# Fitting a nanobody to a helical face of BlpT

An arginine projects from a helix of the Streptococcus helicase BlpT, offering a binder both a charged tip to pair with and a long hydrocarbon stem to rest against. Here a 121-residue nanobody is modelled on the surface around it and mutated step by step. Every structure and binding outcome below comes from computation, and none has been measured.

Target sequence: MNTVLFQARANRLIEDVLKAFQLDKRGTMDELRLEKHLQEILQVLNESTDINRLTIRLEKFYQNASFLIGLGDVQLSEATKRAWRAYDQFHYDQVKPKLLLHGNTRLG

Starting nanobody: QVQLQESGGGLVQAGGSLRLSCTTSGFTDSIYLVSWFRQAPGEEREFVGAIAWRLPGTDYADSVKGRFTISRDNAKNTFYLQMNSLKTEDTAVYYCARFDIGYGGVLVDVWGQGTQVTVSS

Predicted structure:
Amino acid sequence: MNTVLFQARANRLIEDVLKAFQLDKRGTMDELRLEKHLQEILQVLNESTDINRLTIRLEKFYQNASFLIGLGDVQLSEATKRAWRAYDQFHYDQVKPKLLLHGNTRLG
Amino acid sequence: QVQLQESGGGLVQAGGSLRLSCTTSGFTDSIYLVSWFRQAPGEEREFVGAIAWRLPGTDYADSVKGRFTISRDNAKNTFYLQMNSLKTEDTAVYYCARFDIGYGGVLVDVWGQGTQVTVSS
Repeated sequence: MNTVLFQARANRLIEDVLKAFQLDKRGTMDELRLEKHLQEILQVLNESTDINRLTIRLEKFYQNASFLIGLGDVQLSEATKRAWRAYDQFHYDQVKPKLLLHGNTRLG
Repeated sequence: QVQLQESGGGLVQAGGSLRLSCTTSGFTDSIYLVSWFRQAPGEEREFVGAIAWRLPGTDYADSVKGRFTISRDNAKNTFYLQMNSLKTEDTAVYYCARFDIGYGGVLVDVWGQGTQVTVSS
């Protein structure tokens, strides 16, 4: 996947999660934290062109978001779950391999 | 409906420059990708470069990198391909295409009709 498509697709999929989540969230503390993580990663995706830095930031975002969704006081509507599954698949297919191939685990 | 209109093709001598335009219509508040492709006679359509609406990055095929530049004018919904240091092998019909990149996958919304670029020696 070329650099522009990678960045644009990550941005679009995360934006779709945020839009759906904002319609349905109840405002618990963990839901506000998830919303903040979504907003922060979108700011990074809107401003940076460094694919290696974006990949690292996307992994950090994914770990934080997955923790809140799995173990936090977060409830997702069906629309938000659908949007999250699409990003989750993108993350598995496109982000995880870039971390492994470039040895980015040394930076951790 | 989403529509694309290309313009700016023509005949140019090798070493010259040409600027193509791609104007898109159709409302969306979601990020989409615009890509330039080219097709020489008897060849398959070849990727040239890409830009996303609202994002700063661009990407280019190796064969044009350093010579071609993609830009956009958000107020006019127009994307540009500036072609410099043109070579005879750049002769082709140039297409722009708009892609939806959402959770349904990467899907072409529309192709332009194409504009001929001919580079003479």

Residues are numbered sequentially along each chain, without an antibody numbering scheme. The arginine is target Arg12, and in the starting model it meets Ser30 and Ile31 from the binder's CDR1 loop, along with Asp100 and Ile101 from CDR3. In CDR2, binder Arg54 forms a salt bridge with target Glu15, while binder Leu55 lies across target Gln7, Ala8, Asn11 and Asn46. Each variant is made from, and compared with, the best design so far, called the current lead.

## 1. A52F and G57S

The predicted effect of A52F with G57S on binding is strongly negative. Binder Ala52 and Gly57, both in CDR2, lie just within reach of target Val4, and they also graze target Ala8 and Thr49, respectively. The variant cannot be placed reliably on the target. Larger side chains may crowd this spot, but neither mutation can be blamed separately. The starting design remains the lead.

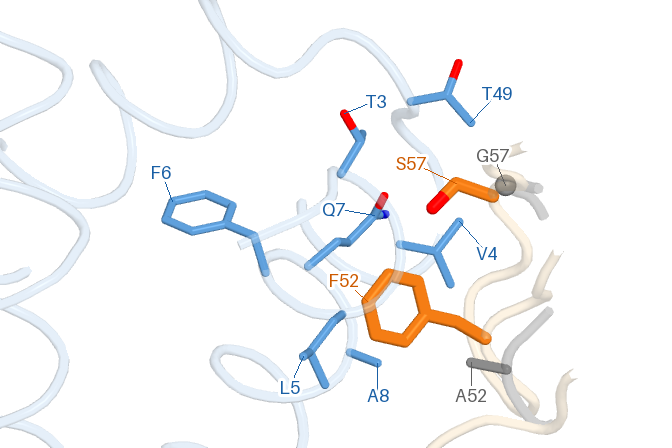
A52F and G57S laid onto the earlier pose near target Val4, Ala8 and Thr49, with old side chains in gray, new ones in orange and target residues in blue. Each close-up shows one of several predicted models, with close polar atoms joined by dashes; the text follows the consensus of the predictions, so the two can differ.

## 2. F99T

Versus the current lead, F99T is predicted to bind far worse. Phe99, in the binder's CDR3, has no lasting contact with the target, yet the threonine variant yields no dependable pose. Contacts do not explain this; perhaps the aromatic ring supports the loop from within. Phe99 stays.

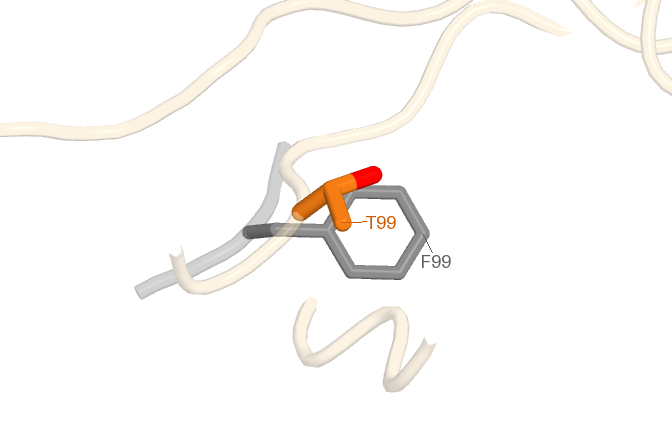
F99T laid onto the earlier pose, with no target residue near enough to draw.

## 3. D109E

Computed for D109E: much tighter binding to the target. Neither aspartate nor the longer glutamate holds a target contact from this CDR3 position, so the benefit is presumably indirect. Elsewhere, binder Leu33 now meets target Val4 and Leu5, and framework Phe47 meets target Asn2. Binder Asp100 loses its salt bridge to target Arg12, while binder Leu55 and Asp59 come away from target Asn11 and Val4, respectively. The new packing may outweigh those losses. This variant becomes the lead.

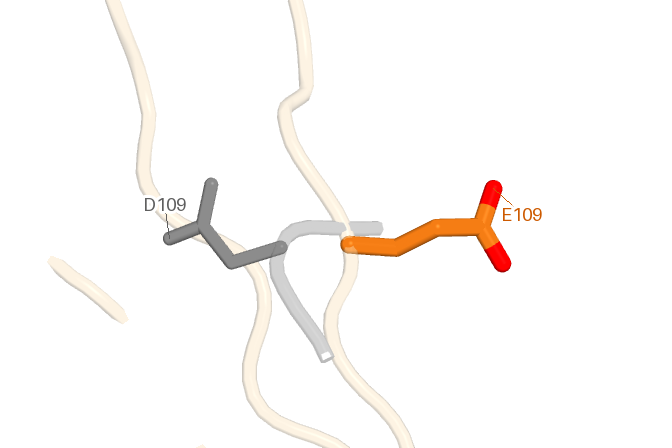
D109E, with the earlier binder laid onto the variant's pose and no target residue near enough to draw.

## 4. A52S and G102Q

According to the structural model, A52S with G102Q increases binding to the target. Little changes locally: binder position 52 still only brushes target Val4, and CDR3 position 102 only brushes target Arg12. However, target Asn11 gains a hydrogen bond from binder Arg54 and regains contact with binder Leu55. A better-seated CDR2 may explain the gain, though the credit cannot be divided between the mutations. Both are carried forward.

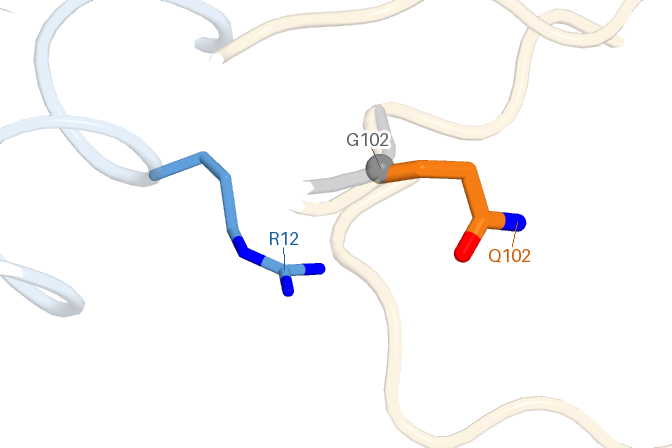
G102Q beside target Arg12.

## 5. I101Q

The I101Q variant is one to drop, as it is predicted to bind the target far worse. In the lead, CDR3 residue Ile101 nestles among target Ala8, Arg9 and Arg12, with a backbone hydrogen bond to the last. With glutamine, no convincing arrangement of the complex emerges. The alanine and the arginine stems probably form a nonpolar seat that suits an amide poorly.

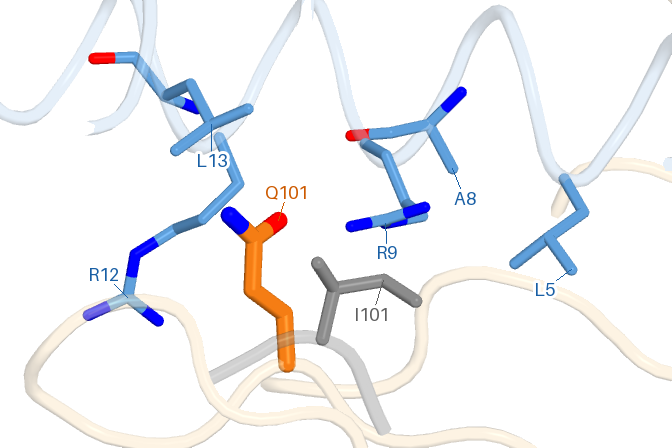
I101Q laid onto the earlier pose among target Leu5, Ala8, Arg9 and Arg12.

## 6. L33N

The modelled effect of L33N on binding is strongly negative. Leu33, in the binder's CDR1, covers target Val4 and Leu5, whereas the asparagine variant has no trustworthy pose. Asparagine is close to leucine in size, but these hydrocarbon side chains offer its amide no hydrogen bonds, so polarity is the likely problem. The mutation is discarded.

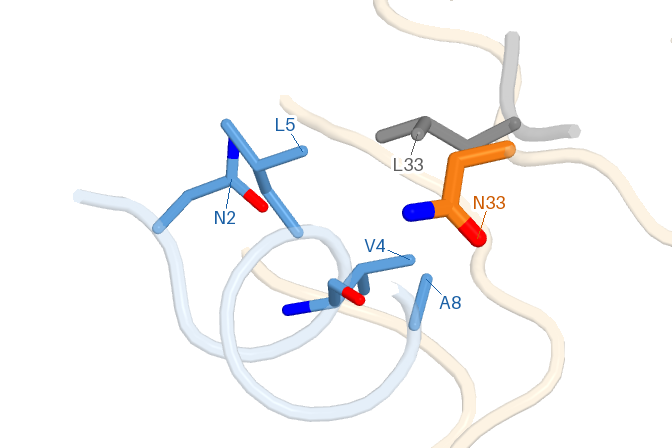
L33N laid onto the earlier pose near target Val4 and Leu5.

## 7. L33V

Versus the current lead, L33V is expected to bind better. Valine keeps the contacts with target Val4 and Leu5. Binder Ile101 now reaches target Leu5 as well, while binder Ile31 lets go of target Ala8. A plausible reading is that a shorter side chain, still hydrophobic, lets CDR3 settle closer without uncovering the patch. Val33 joins the lead.

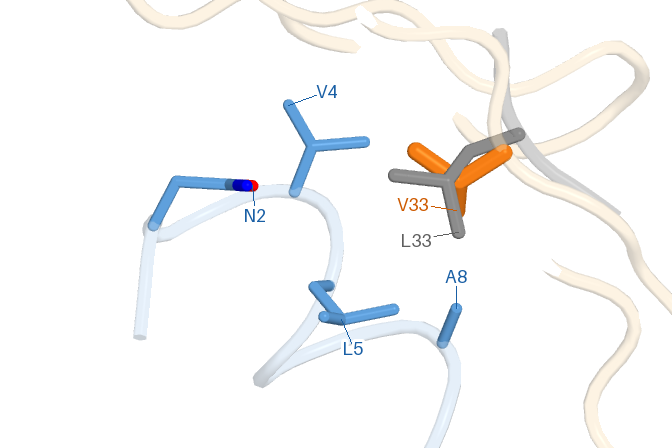
L33V with target Asn2, Val4, Leu5 and Ala8.

## 8. I31F

Computed for I31F: essentially unaltered binding to the target. In CDR1, Ile31 rests on target Asn11, and the larger phenylalanine extends to target Arg12 and Glu15 too. Meanwhile, binder Arg54 loses its hydrogen bond to target Asn11. The gain and loss may cancel, which shows why a mutation's neighbours need checking. The lead keeps Ile31.

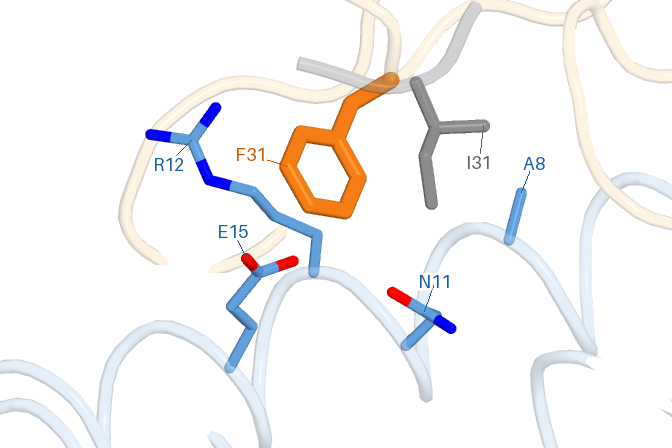
I31F alongside target Asn11, Arg12 and Glu15.

## 9. R54T and I101F

According to the structural model, R54T with I101F decreases binding to the target. Binder Thr54 retains neither the arginine's salt bridge to target Glu15 nor its hydrogen bond to target Asn11. Binder Phe101 keeps the isoleucine's contacts, but the rest of CDR3 changes partners: Leu107 leaves target Leu5 and Arg9, Phe99 meets target Leu5, and the Gly104 backbone bonds to target Asp16. Losing the arginine is a plausible cause, though the bulkier ring could contribute. Neither mutation is kept.

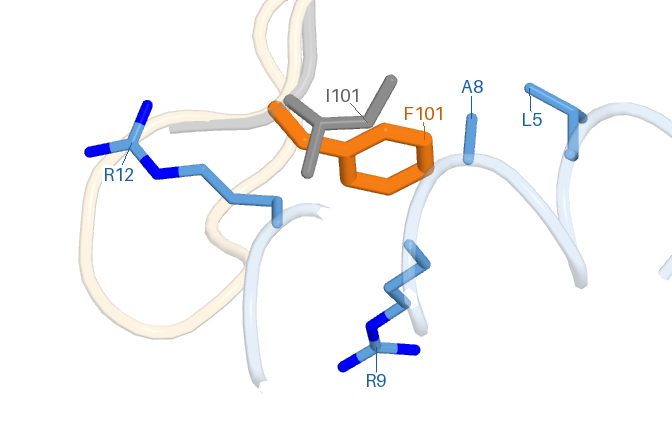
I101F among target Leu5, Ala8, Arg9 and Arg12.

## 10. Q102L

The Q102L variant brings no real gain or loss in predicted binding. Leucine, like glutamine, only skims target Arg12 from this CDR3 position, so a more hydrophobic side chain probably finds little to bury itself against. Gln102 remains in the lead.

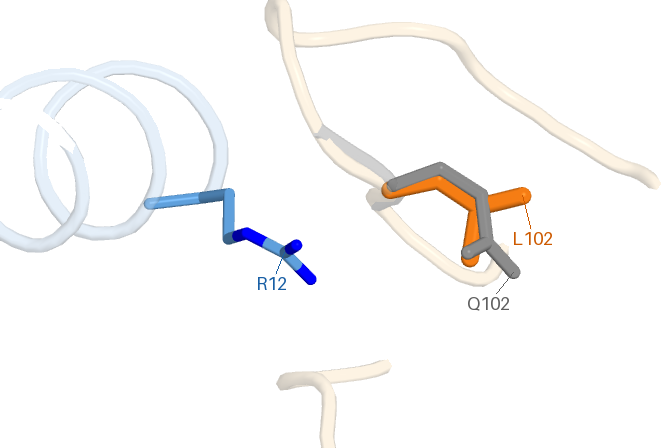
Q102L next to target Arg12.

## 11. I101D

The predicted effect of I101D on binding is strongly negative. An acid might seem a natural partner for target Arg9 and Arg12, but aspartate keeps only a glancing contact with the latter. The isoleucine's packing and backbone hydrogen bond disappear, and binder Pro56 and Asp59 also lose contacts over in CDR2. Together with I101Q, this suggests that the seat needs nonpolar bulk despite the charges around it. Ile101 stays.

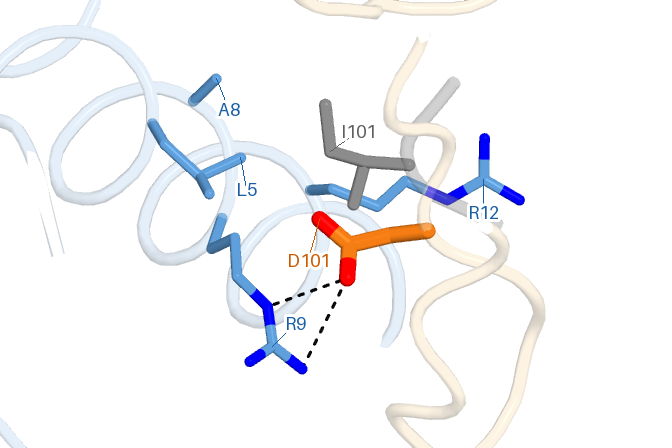
I101D with target Leu5, Ala8, Arg9 and Arg12.

## 12. L107Y

Versus the current lead, L107Y binds about equally well in the model. Tyrosine takes over this CDR3 leucine's contacts with target Leu5 and Arg9, while binder Ile101 slips off target Leu5. There appears to be room for a ring but no net reward for it, and the lead is unchanged.

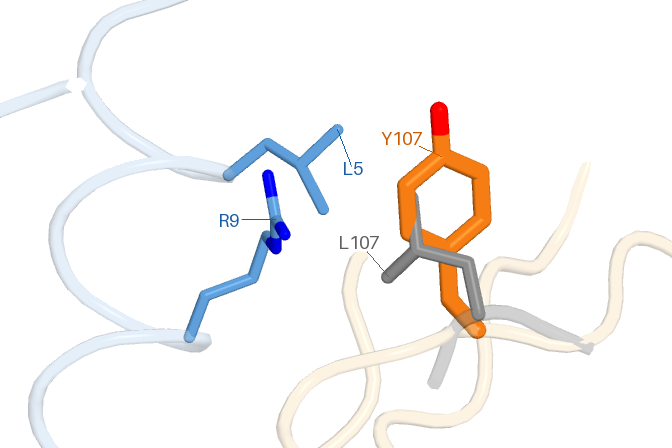
L107Y against target Leu5 and Arg9.

## 13. V33A and Y103E

Computed for V33A with Y103E: much weaker binding to the target. Where binder Val33 sits firmly on target Val4 and Leu5, alanine merely grazes target Leu5 and Ala8, and binder Ile101 loses that leucine too. In CDR3, Tyr103 leans on target Asp16, whereas glutamate finds no stable partner. Thinner hydrophobic packing, repulsion between the acids, or both could be responsible. The pair is dropped.

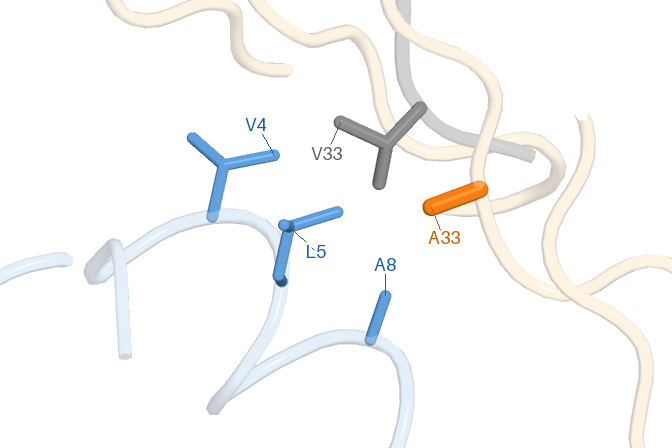
V33A near target Val4, Leu5 and Ala8.

## 14. S30G and L107E

According to the structural model, S30G with L107E leaves binding to the target largely unaffected. CDR1 position 30 stays at the fringe of target Arg12. Binder Glu107 still lies against target Leu5 and Arg9 and adds a salt bridge to that arginine, which loses its hydrogen bond to the backbone of binder Gly105. Binder Ile31 regains target Ala8, while binder Ile101 loses target Leu5. These exchanges seem to balance, and neither mutation is adopted.

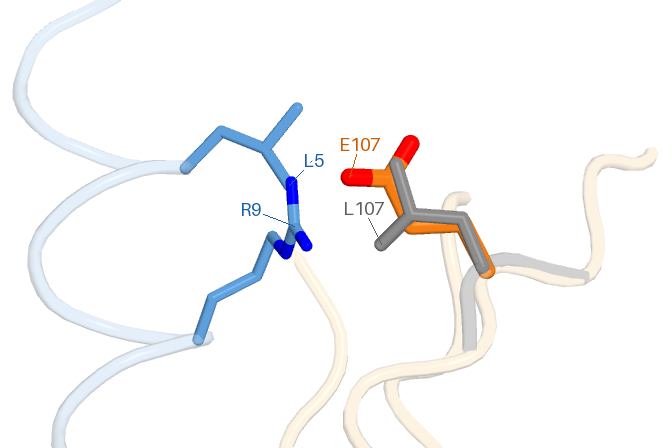
L107E beside target Leu5 and Arg9.

## 15. Y103E and L107Y

The Y103E and L107Y variant shows no clear gain or loss in modelled binding. Binder Glu103 only brushes target Arg12 and Asp16, giving up the tyrosine's closer contact with the latter, while binder Tyr107 holds target Leu5 and Arg9. Since L107Y alone is about neutral, Y103E appears to cost little here. That points toward V33A as the main liability in variant 13, although it is not tested alone. The lead stands.

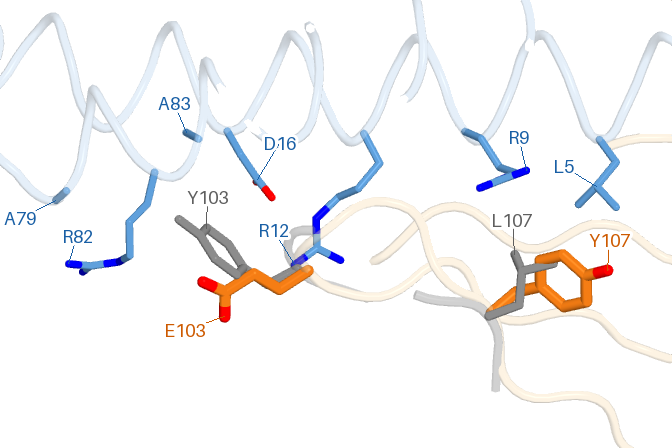
Y103E and L107Y with target Leu5, Arg9, Arg12 and Asp16.

## 16. S30P

The predicted effect of S30P on binding is roughly neutral. Proline gives up the serine's faint contact with target Arg12, and its binder neighbour Ile31 picks up target Ala8. This edge of CDR1 seems to contribute little and to tolerate a more rigid backbone. Ser30 is retained.

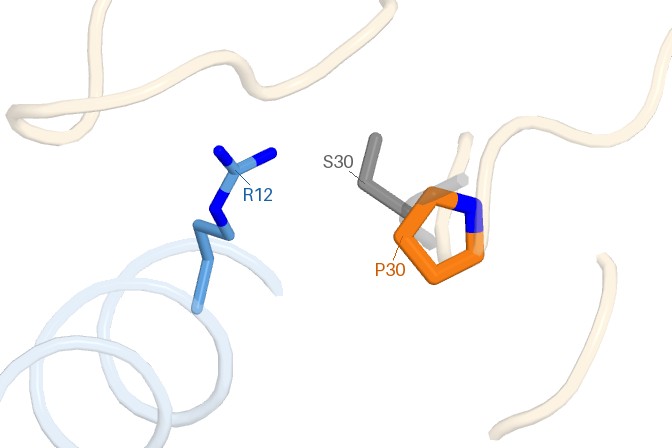
S30P near target Arg12.

## 17. P56A

Versus the current lead, P56A is predicted to bind worse. In CDR2, Pro56 fits against target Asn46, Glu47 and Thr49, where a helix runs into a loop. Alanine makes only slight contact with target Gln7, Asn46 and Thr49. The proline ring probably supplies packing surface and may also hold CDR2 in shape, so the lead keeps it.

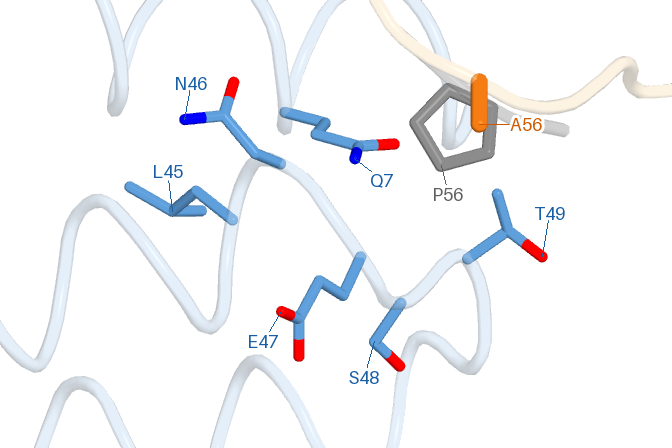
P56A with target Gln7, Asn46, Glu47 and Thr49.

## 18. A50H

Computed for A50H: much weaker binding to the target. Histidine preserves this CDR2 alanine's contact with target Val4 and adds packing and a hydrogen bond to target Asn2. However, binder Phe47 loses that asparagine, and hydrogen bonds vanish from binder Asp59 to the target Thr3 backbone and from binder Arg54 to target Asn11. The ring likely makes its own contacts at the expense of the wider fit. Ala50 stays.

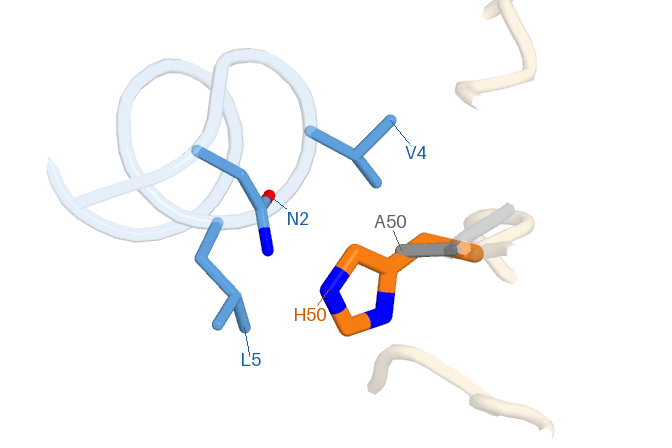
A50H beside target Asn2, Val4 and Leu5.

## 19. V33A and Y103P

According to the structural model, V33A with Y103P sharply decreases binding to the target. Binder Ala33 scarcely reaches target Val4 and Leu5. Binder Pro103 rests on target Arg12 in place of Asp16, which now bonds to the backbone of binder Gly104, and binder Phe99 replaces Ile101 on target Leu5. Proline may reshape CDR3, but the large loss in both V33A variants suggests that alanine is too small. Neither mutation is kept.

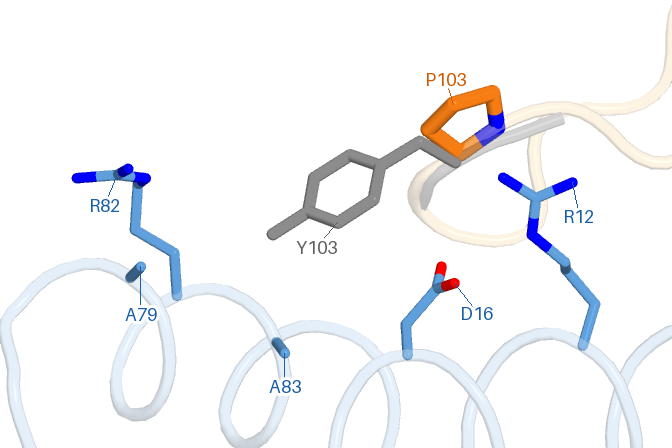
Y103P near target Arg12 and Asp16.

## The final design

The best design overall is variant 7, which carries L33V, A52S, G102Q and D109E. It is predicted to bind far better than the starting nanobody, and its interface is modelled with confidence.

Final sequence: QVQLQESGGGLVQAGGSLRLSCTTSGFTDSIYVVSWFRQAPGEEREFVGAISWRLPGTDYADSVKGRFTISRDNAKNTFYLQMNSLKTEDTAVYYCARFDIQYGGVLVEVWGQGTQVTVSS

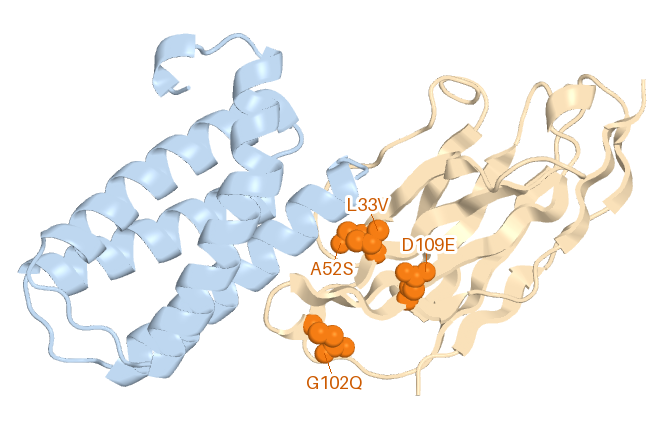
The whole final complex, with the target in pale blue, the binder in pale orange and the side chains changed by L33V, A52S, G102Q and D109E as orange spheres.

## What this target wants from a binder

The predictions favor hydrophobic cover over target Val4, Leu5, Ala8 and the stems of Arg9 and Arg12. At binder position 33, valine does better than leucine, while asparagine and both alanine-containing variants fare badly. Binder position 101 suits isoleucine and rejects glutamine and aspartate, even with arginines close by.

Around that core, the models favor a small Ala50 and a rigid Pro56 in CDR2. The best design also keeps binder Arg54 paired with target Asn11 and Glu15, binder Leu55 spanning target Ala8 and Asn46, and binder Asp59 hydrogen-bonded to target Thr3. Binder Ser52 and Gln102 help as a pair. Phenylalanine at binder position 99 and glutamate at 109 are strongly preferred to the alternatives tried, probably for indirect reasons.

The substitutions at binder positions 30, 31 and 107 bring no predicted gain, even when they add contacts. The changes to avoid are those that put polar groups on the hydrophobic patch, thin its packing, or crowd target Val4 with bulky CDR2 side chains.